Engineer: What is the target, and where does the binder sit?

Analyst: It is a NUDIX hydrolase, possibly just one domain. The site spans the target's helical stretch from aspartate to valine near its C-terminal end, along with neighbouring strands and loops. Every structure and outcome here is computed, and no affinity is measured.

Engineer: The target sequence is: MKKTVCIIFENDLGKILLLLRDNKPEIPYPNQWYILGGIVEEGETYEKAIAREMLEELGLELDIGNLKRVKVYNWPEKEEVIFHQKKDIDVDGINLQEGQEIRYFSRAEIAQMDLAFHDNQIAEDFFKSIDAYFSAVGPDLDSVGKDKLEKTE

The starting minibinder is: QKTKAEKKVEKVLKKLRKAAKKLKKENGGKVNLREMFEAFLKSESSEEAESEDELELFELSQELKQLLRQNRGSIEIFRLFWQFDGFLDDLDQ

In silico complex, binder last:
């Protein structure tokens, strides 16, 4: 059974980071956006795998001790472990070593996209959990204007 | 290191996991746990809970709701909530 990891980087506007895959016919899902991640190598923990992938792809060092698994998917072809961080990555400052581009997208934008693999479902599940959380806590009075705009869009 | 608030949330979530498993075992595919939990989070009264097991889930959900409200802005508590939400999806499959 193939094992994979991905990480949702969420910025302060509630957008998530995606990577545009290379436009090569020999890879799966060429020229499609996906949630950053990769295959877990033999003998590697999920935490080590996502840290290695982010270093290789973005030059970004993750603190393995702060990584938390937020969900596990058992797809027919693979097991996939999802990580999450609130992080404003300077996309223009990243020396991208794999793929064509990284960019933050809103929920509304992703709803109009055909992401690679199962990533539309992963993204929608994340945004549904956000909605459930905000329903439980109610509006944050310190950021009412921001929450109000996000809720109406 | 976990904060006192994080430990309280984890304790309630542990109880919620047990209550959810019991409901699913006793009702099989006839319940959607995520929908029930989210409805209980929105509810102000226990009138929607139709059994002892549902009432237990409702009461624990209210305890969780209070802890979430007391700890707005905690990314770690949001992640604990998200892990539980994903746990319910797994039980519903």
């Amino acid at each position: 059974m193939k094992k994979t990891v991905c990480i949702i980087f969420e910025n302060d506007l509630g957008k998530i980071l995606l990577l545009l895959r290379d436009n090569k016919p020999e890879i799966p899902y060429p020229n499609q956006w996906y949630i950053l991640g990769g295959i877990v190598e033999e003998g590697e923990t999920y935490e080590k795998a996502i840290a290695r992938e982010m270093l290789e792809e973005l030059g970004l060092e993750l603190d393995i001790g702060n990584l938390k698994r937020v969900k596990v998917y058992n797809w027919p072809e693979k097991e996939e472990v999802i990580f999450h961080q609130k992080k404003d990555i300077d996309v223009d400052g990243i020396n991208l070593q794999e793929g064509q581009e990284i960019r933050y997208f809103s929920r509304a934008e992703i709803a109009q996209m055909d992401l690679a693999f199962h990533d539309n479902q992963i993204a929608e599940d994340f945004f549904k959990s956000i909605d459930a959380y905000f329903s439980a806590v109610g509006p944050d009075l310190d950021s009412v204007g921001k929450d109000k705009l996000e809720k109406t869009e | 290191q976990k904060t006192k608030a994080e430990k309280k949330v984890e304790k309630v979530l542990k109880k919620l996991r047990k209550a959810a498993k019991k409901l699913k075992k006793e009702n099989g595919g006839k319940v959607n746990l995520r929908e029930m939990f989210e409805a209980f989070l929105k509810s102000e009264s226990s009138e929607e809970a139709e059994s002892e097991d549902e009432l237990e889930l409702f009461e624990l959900s209210q305890e969780l709701k209070q802890l979430l409200r007391q700890n707005r802005g905690s990314i770690e508590i949001f992640r604990l909530f998200w892990q539980f939400d994903g746990f319910l999806d797994d039980l519903d499959q």

Changes are always in the binder, and the residues they touch are the target's. Leu68 rests against target Tyr133 and Val137. How does leucine 68 to glutamate affect predicted binding?

Analyst: It goes down, and the binder has no reliable placement. A charge probably suits that hydrophobic patch poorly.

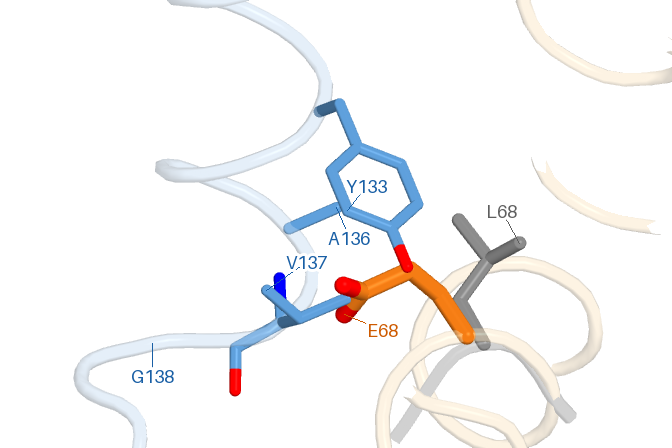
Leucine 68 to glutamate, laid onto the earlier design's pose near Tyr133 and Val137, with the old side chain gray, the new one orange and target residues blue. The close-ups each come from a single predicted structure, whose polar contacts are dashed; the text follows the consensus of the predictions, so the two can differ.

Engineer: Phe78 touches Phe126, Ile130 and Tyr133. If I introduce phenylalanine 78 to isoleucine, does predicted binding go down?

Analyst: Yes, it drops, and the pose is uncertain. Isoleucine branches close to the backbone and may fit this hydrophobic surface less well.

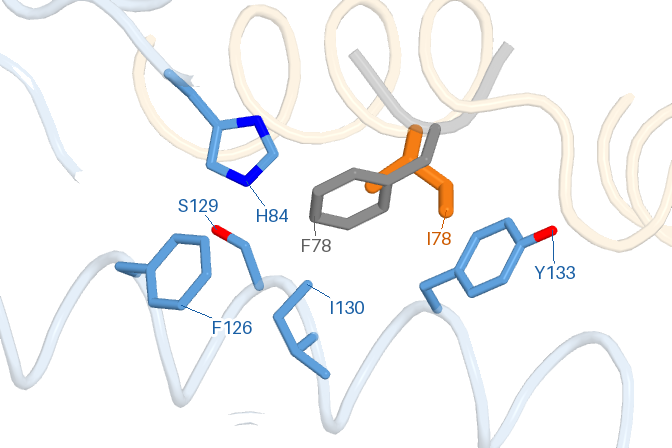
Phenylalanine 78 to isoleucine, near target Phe126, Ile130 and Tyr133.

Engineer: Leu41 touches Ala136, while Arg72 lies against Val137 and hydrogen-bonds to its backbone. Would skipping leucine 41 to phenylalanine with arginine 72 to glutamate mean missing a better binder?

Analyst: No, predicted binding declines, with no dependable pose. Glutamate cannot donate arginine's hydrogen bond, and phenylalanine may crowd Ala136. Either could be responsible.

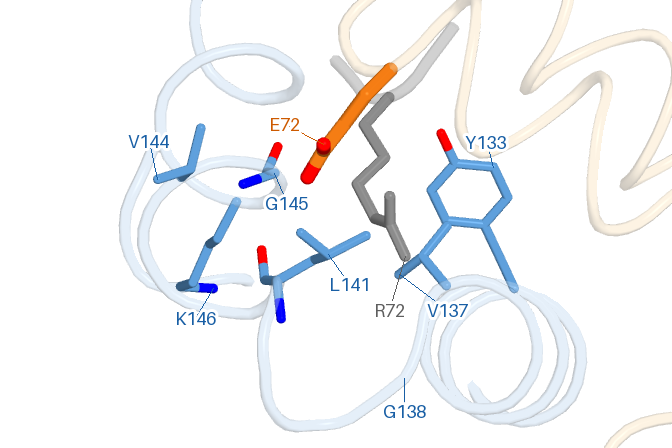
Arginine 72 to glutamate, near target Tyr133 and Val137.

Engineer: Arg69 hydrogen-bonds to the Ala136 backbone and touches Val137. Asp89 forms a salt bridge with Lys71 but sits near the like-charged Asp125. What is the expected affinity change for arginine 69 to glutamate with aspartate 89 to phenylalanine?

Analyst: A decrease, and the docking is unresolved. Neither replacement can make the old polar interaction, so both are suspects.

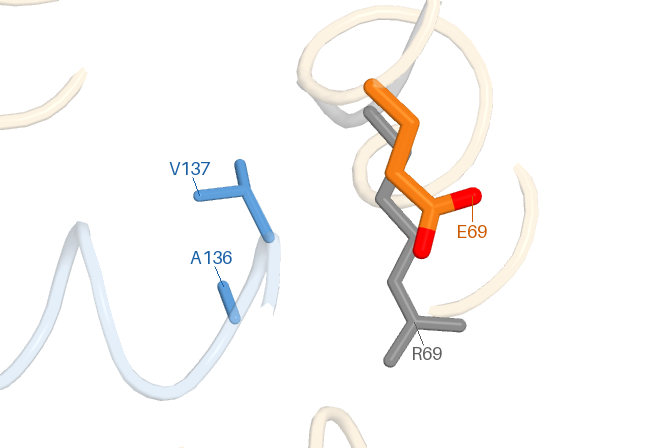
Arginine 69 to glutamate, near target Ala136 and Val137.

Engineer: Trp82 touches Ile8, Val70, His84, Phe126 and Ser129. How does tryptophan 82 to serine affect binding, together with arginine 69 to isoleucine at the Ala136 contact?

Analyst: Predicted binding weakens, and no convincing pose emerges. Serine offers little hydrophobic surface and isoleucine no side-chain hydrogen bond, but their effects cannot be separated.

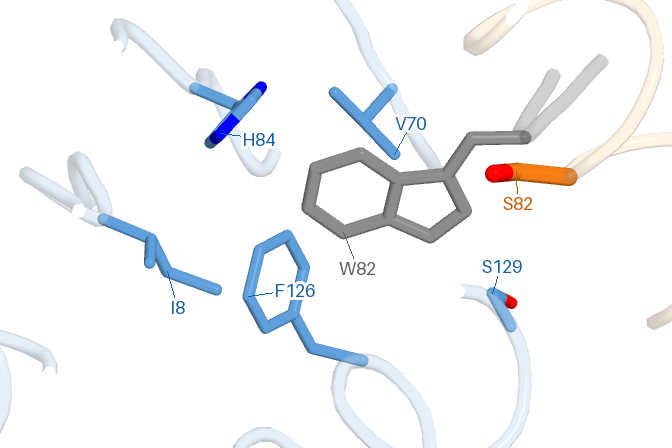
Tryptophan 82 to serine, near target Val70, His84 and Phe126.

Engineer: Ser74, in a loop, has no lasting target contact. If I introduce serine 74 to aspartate, does binding go down?

Analyst: No, it is predicted to go up, and this becomes the baseline. Asp74 also stays clear of the target, but the backbone of binder Gly73 gains a hydrogen bond to Tyr133. Aspartate may cap the start of the binder's fourth helix and settle the loop.

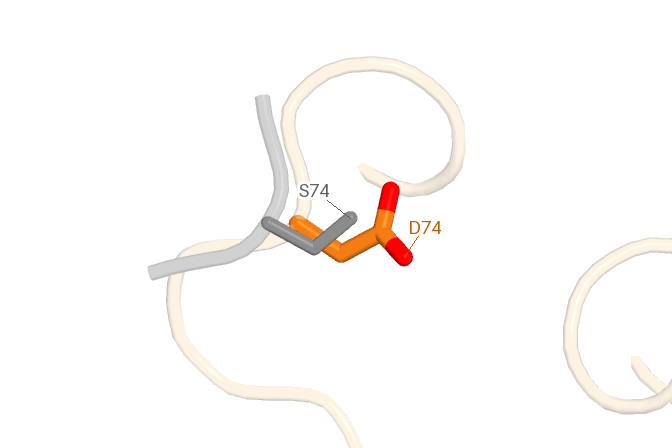
Serine 74 to aspartate, with no target residue close enough to draw.

Engineer: Asp85 hydrogen-bonds to Ser129, and Arg69 to the Ala136 backbone. Would I miss a better binder by dropping aspartate 85 to tyrosine with arginine 69 to tryptophan?

Analyst: No, predicted binding falls sharply, without a trustworthy pose. Either bulky ring could disrupt the fit where a polar group sat.

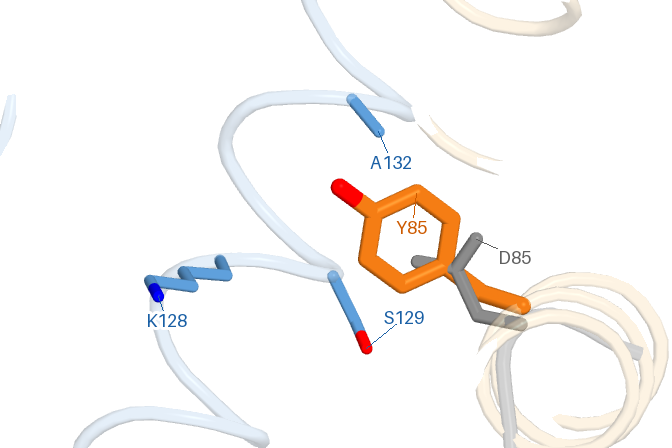
Aspartate 85 to tyrosine, near target Lys128, Ser129 and Ala132.

Engineer: Glu38 lies against Ala132, and Phe78 against the patch around Ile130. What is expected for glutamate 38 to lysine with phenylalanine 78 to leucine?

Analyst: A large decrease in predicted affinity, with the placement in doubt. The charge reversal, the smaller hydrophobic side chain or both could be the cause.

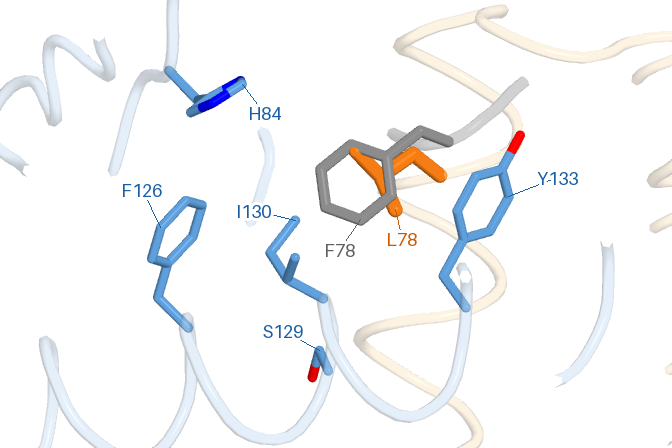
Phenylalanine 78 to leucine, near target Phe126, Ile130 and Tyr133.

Engineer: Phe81 covers Ala132 and Tyr133. How does phenylalanine 81 to methionine affect binding, along with arginine 69 to glutamine beside Ala136 and Val137?

Analyst: The prediction goes down steeply and gives no reliable arrangement. Glutamine may be too short for arginine's hydrogen bond, and methionine lacks the flat ring.

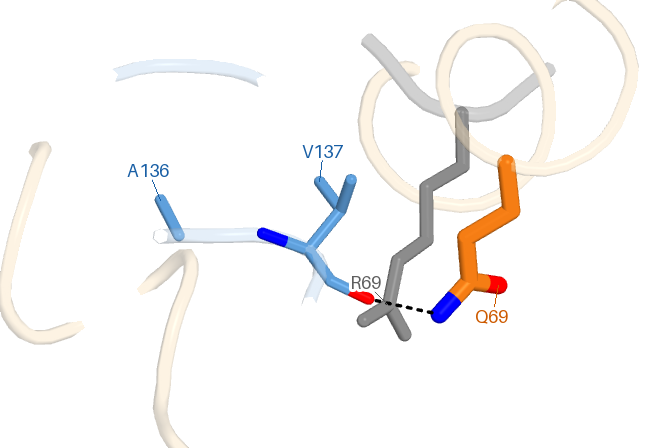
Arginine 69 to glutamine, near target Ala136 and Val137.

Engineer: Arg72 bonds to the Val137 backbone and here touches both Val137 and Asp140. If I introduce arginine 72 to phenylalanine, does predicted binding go down?

Analyst: Yes, greatly, and the pose becomes uncertain. This change comes alone, so the position matters. Arginine probably suits the backbone carbonyls exposed at the end of the target helix, which phenylalanine cannot hydrogen-bond.

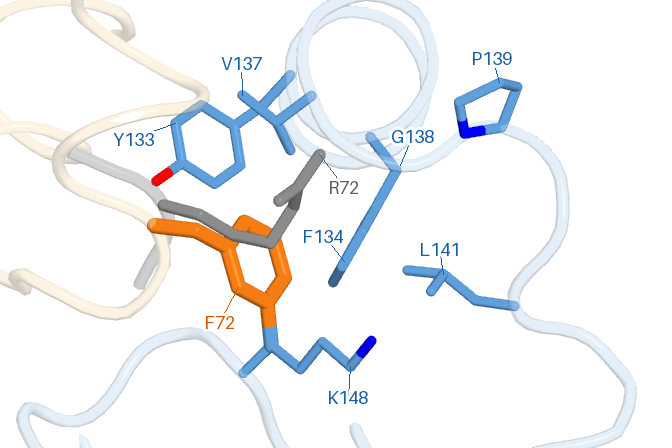
Arginine 72 to phenylalanine, near target Tyr133, Val137 and Gly138.

Engineer: Arg34 leans against Lys128. I'm tempted to drop arginine 34 to asparagine. Would that mean missing a better binder?

Analyst: No, drop it; predicted binding declines. Asn34 holds no steady contact, probably because it is too short to reach.

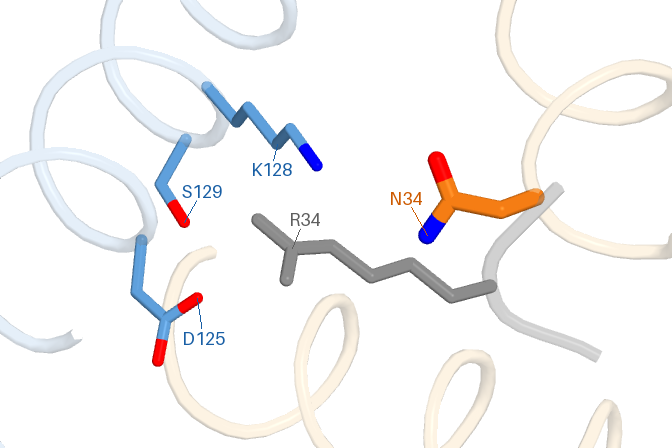
Arginine 34 to asparagine, near target Asp125, Lys128 and Ser129.

Engineer: Leu68 now touches Tyr133, while Arg79 touches Val70 and bonds to the His84 backbone. What is the expected affinity change for leucine 68 to methionine with arginine 79 to histidine?

Analyst: An increase, and both carry forward. Met68 reaches Tyr133 and Val137. His79 keeps Val70 and hydrogen-bonds to His84 itself, though binder Gly73 loses its bond. Flexible methionine may fit the patch better, or histidine may suit the strand.

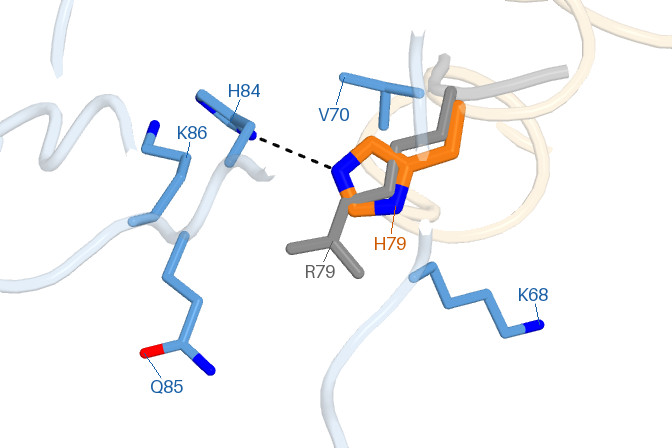
Arginine 79 to histidine, near target Lys68, Val70 and His84.

Engineer: Lys65 touches Ala136, and Phe81 touches Ala132 and Tyr133. How does lysine 65 to alanine with phenylalanine 81 to leucine affect predicted binding?

Analyst: It goes far down, with no settled pose. Both changes shrink side chains facing the target helix, which may leave gaps.

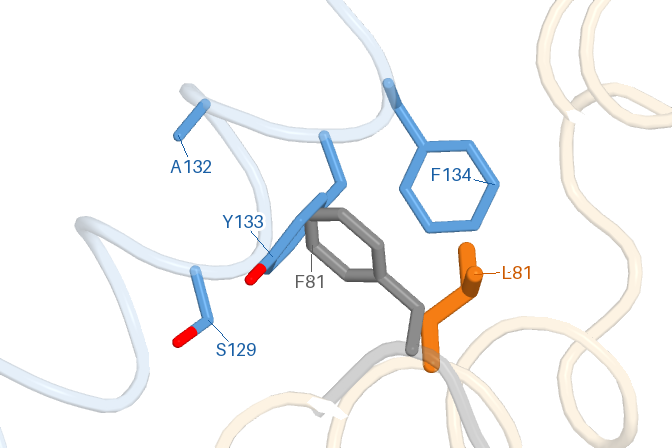
Phenylalanine 81 to leucine, near target Ala132 and Tyr133.

Engineer: Asp85 bonds to Ser129, and Gly86 just grazes Lys71. If I introduce aspartate 85 to methionine and glycine 86 to serine, does binding go down?

Analyst: No, it is predicted to rise greatly, giving a new baseline. Met85 only brushes Ala132, while Ser86 meets Lys71 and bonds to the Val70 backbone. In the binder, Gly73 regains its Tyr133 bond, His79 bonds to the His84 backbone, and Trp82 leaves Ile8. Replacing glycine may steady the helix, and removing aspartate may ease repulsion from target Asp125, but neither change is isolated.

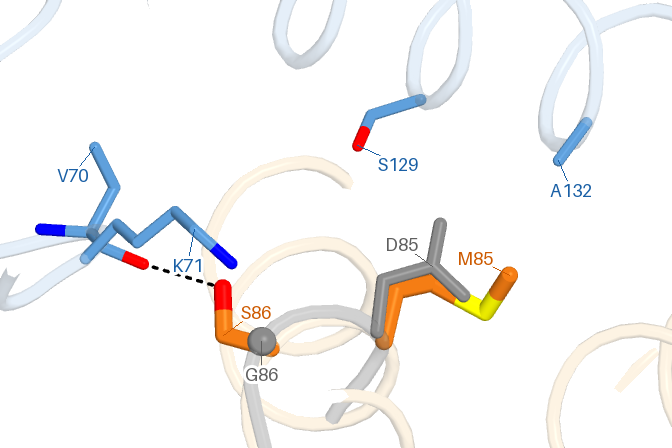
Glycine 86 to serine and aspartate 85 to methionine, near target Val70, Lys71, Ser129 and Ala132.

Engineer: Asn27 makes no steady contact, and Trp82 touches Val70, His84, Phe126 and Ser129. Would skipping asparagine 27 to serine with tryptophan 82 to leucine mean missing a better binder?

Analyst: Yes, keep it; predicted binding improves, and it becomes the baseline. Ser27 stays off the target, and Leu82 retains only Val70. Binder Arg34 gains a bond to Ser129 and His79 settles against His84, while Gln83 loses contact with Val70 and Ser86 loses its bond there. A smaller hydrophobic residue may let the binder reseat, but the contacts don't clearly explain the gain.

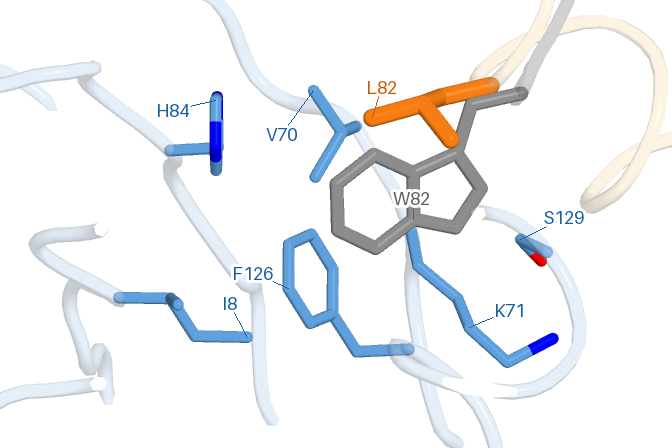
Tryptophan 82 to leucine, near target Val70, His84, Phe126 and Ser129.

Engineer: Phe78 now touches His84, Ile130 and Tyr133, and Ser86 touches Lys71. What is the expected affinity change for phenylalanine 78 to tyrosine with serine 86 to asparagine?

Analyst: A decrease. Yet Tyr78 adds a hydrogen bond to Glu10 and contact with target Lys86, Asn86 bonds to Lys71, and binder Met85 meets Ser129. These gains don't explain the decline; burying polar groups may cost more than the bonds return.

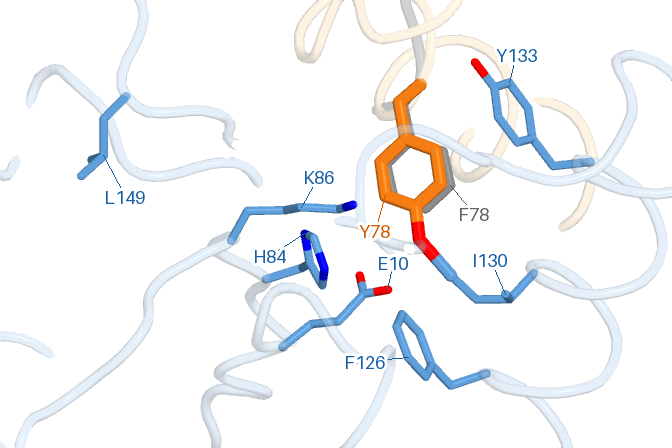
Phenylalanine 78 to tyrosine, near target Glu10, His84, Ile130 and Tyr133.

Engineer: Lys65 still rests against Ala136. How does lysine 65 to valine affect predicted binding?

Analyst: It is essentially unaffected, so the baseline stays. Val65 keeps that contact, and binder Leu41 picks up Ala132. Nonpolar contact seems sufficient here, without the charge.

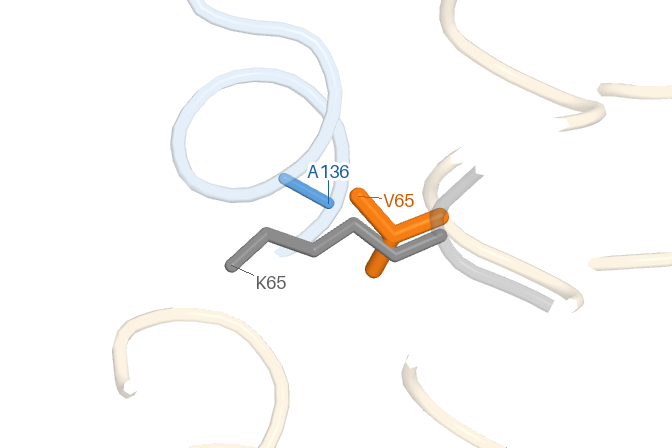
Lysine 65 to valine, beside target Ala136.

Engineer: Phe78 touches His84, Ile130 and Tyr133, and Asp89 pairs with Lys71. If I introduce phenylalanine 78 to leucine and aspartate 89 to glutamate, does predicted binding go down?

Analyst: No, it holds about steady, and the baseline is retained. Leu78 keeps Ile130 and Tyr133 but loses His84, Glu89 preserves the salt bridge, and binder Leu82 gains Ser129. A ring at 78 thus seems dispensable here, so the earlier loss with leucine may reflect Lys38 or the different baseline.

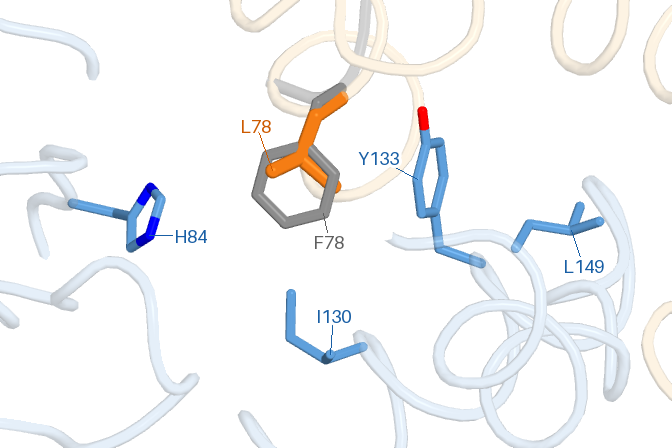
Phenylalanine 78 to leucine, near target His84, Ile130 and Tyr133.

Engineer: Which design is best overall?

Analyst: The one carrying Ser27, Met68, Asp74, His79, Leu82, Met85 and Ser86. It is predicted to bind far better than the start, with a confidently modelled interface. Its sequence is: QKTKAEKKVEKVLKKLRKAAKKLKKESGGKVNLREMFEAFLKSESSEEAESEDELELFELSQELKQLMRQNRGDIEIFHLFLQFMSFLDDLDQ

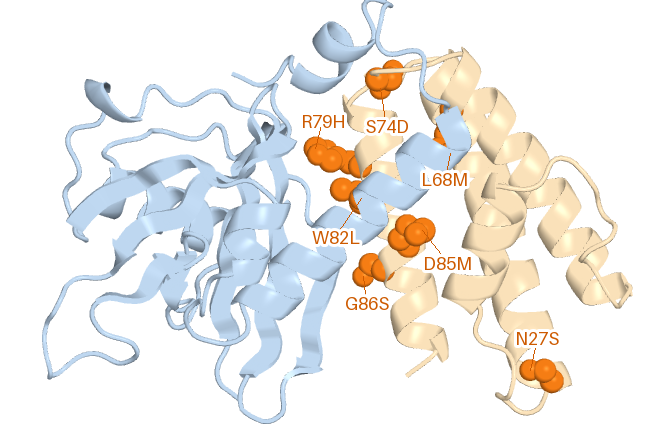
The final complex, with the target pale blue, the binder pale orange and side chains that differ from the start as orange spheres.

Engineer: What does this target want from a binder?

Analyst: The predictions favor hydrophobic cover for the target helix from Ile130 to Val137, supplied by binder Leu41, Met68, Phe78 and Phe81, with lysine or valine at 65. At that helix's end, they favor Arg72 and Arg69 bonding to the backbone, while Arg34 reaches Ser129. Arg69 and Phe81 are only changed in pairs, so their individual importance is less certain.

Along the target strands, they favor binder His79 at His84, Leu82 at Val70, and Ser86 and an acidic residue 89 at Lys71. Binder Glu76 also forms a salt bridge with target Lys68. Asp74 seems to help indirectly, and Met85 belongs to a strongly favored pair despite making little contact.

The predictions argue against glutamate at binder position 68, isoleucine at 78, phenylalanine at 72 and asparagine at 34. They also caution against choosing side chains for bulk or extra hydrogen bonds alone, since neither ensures better predicted binding here.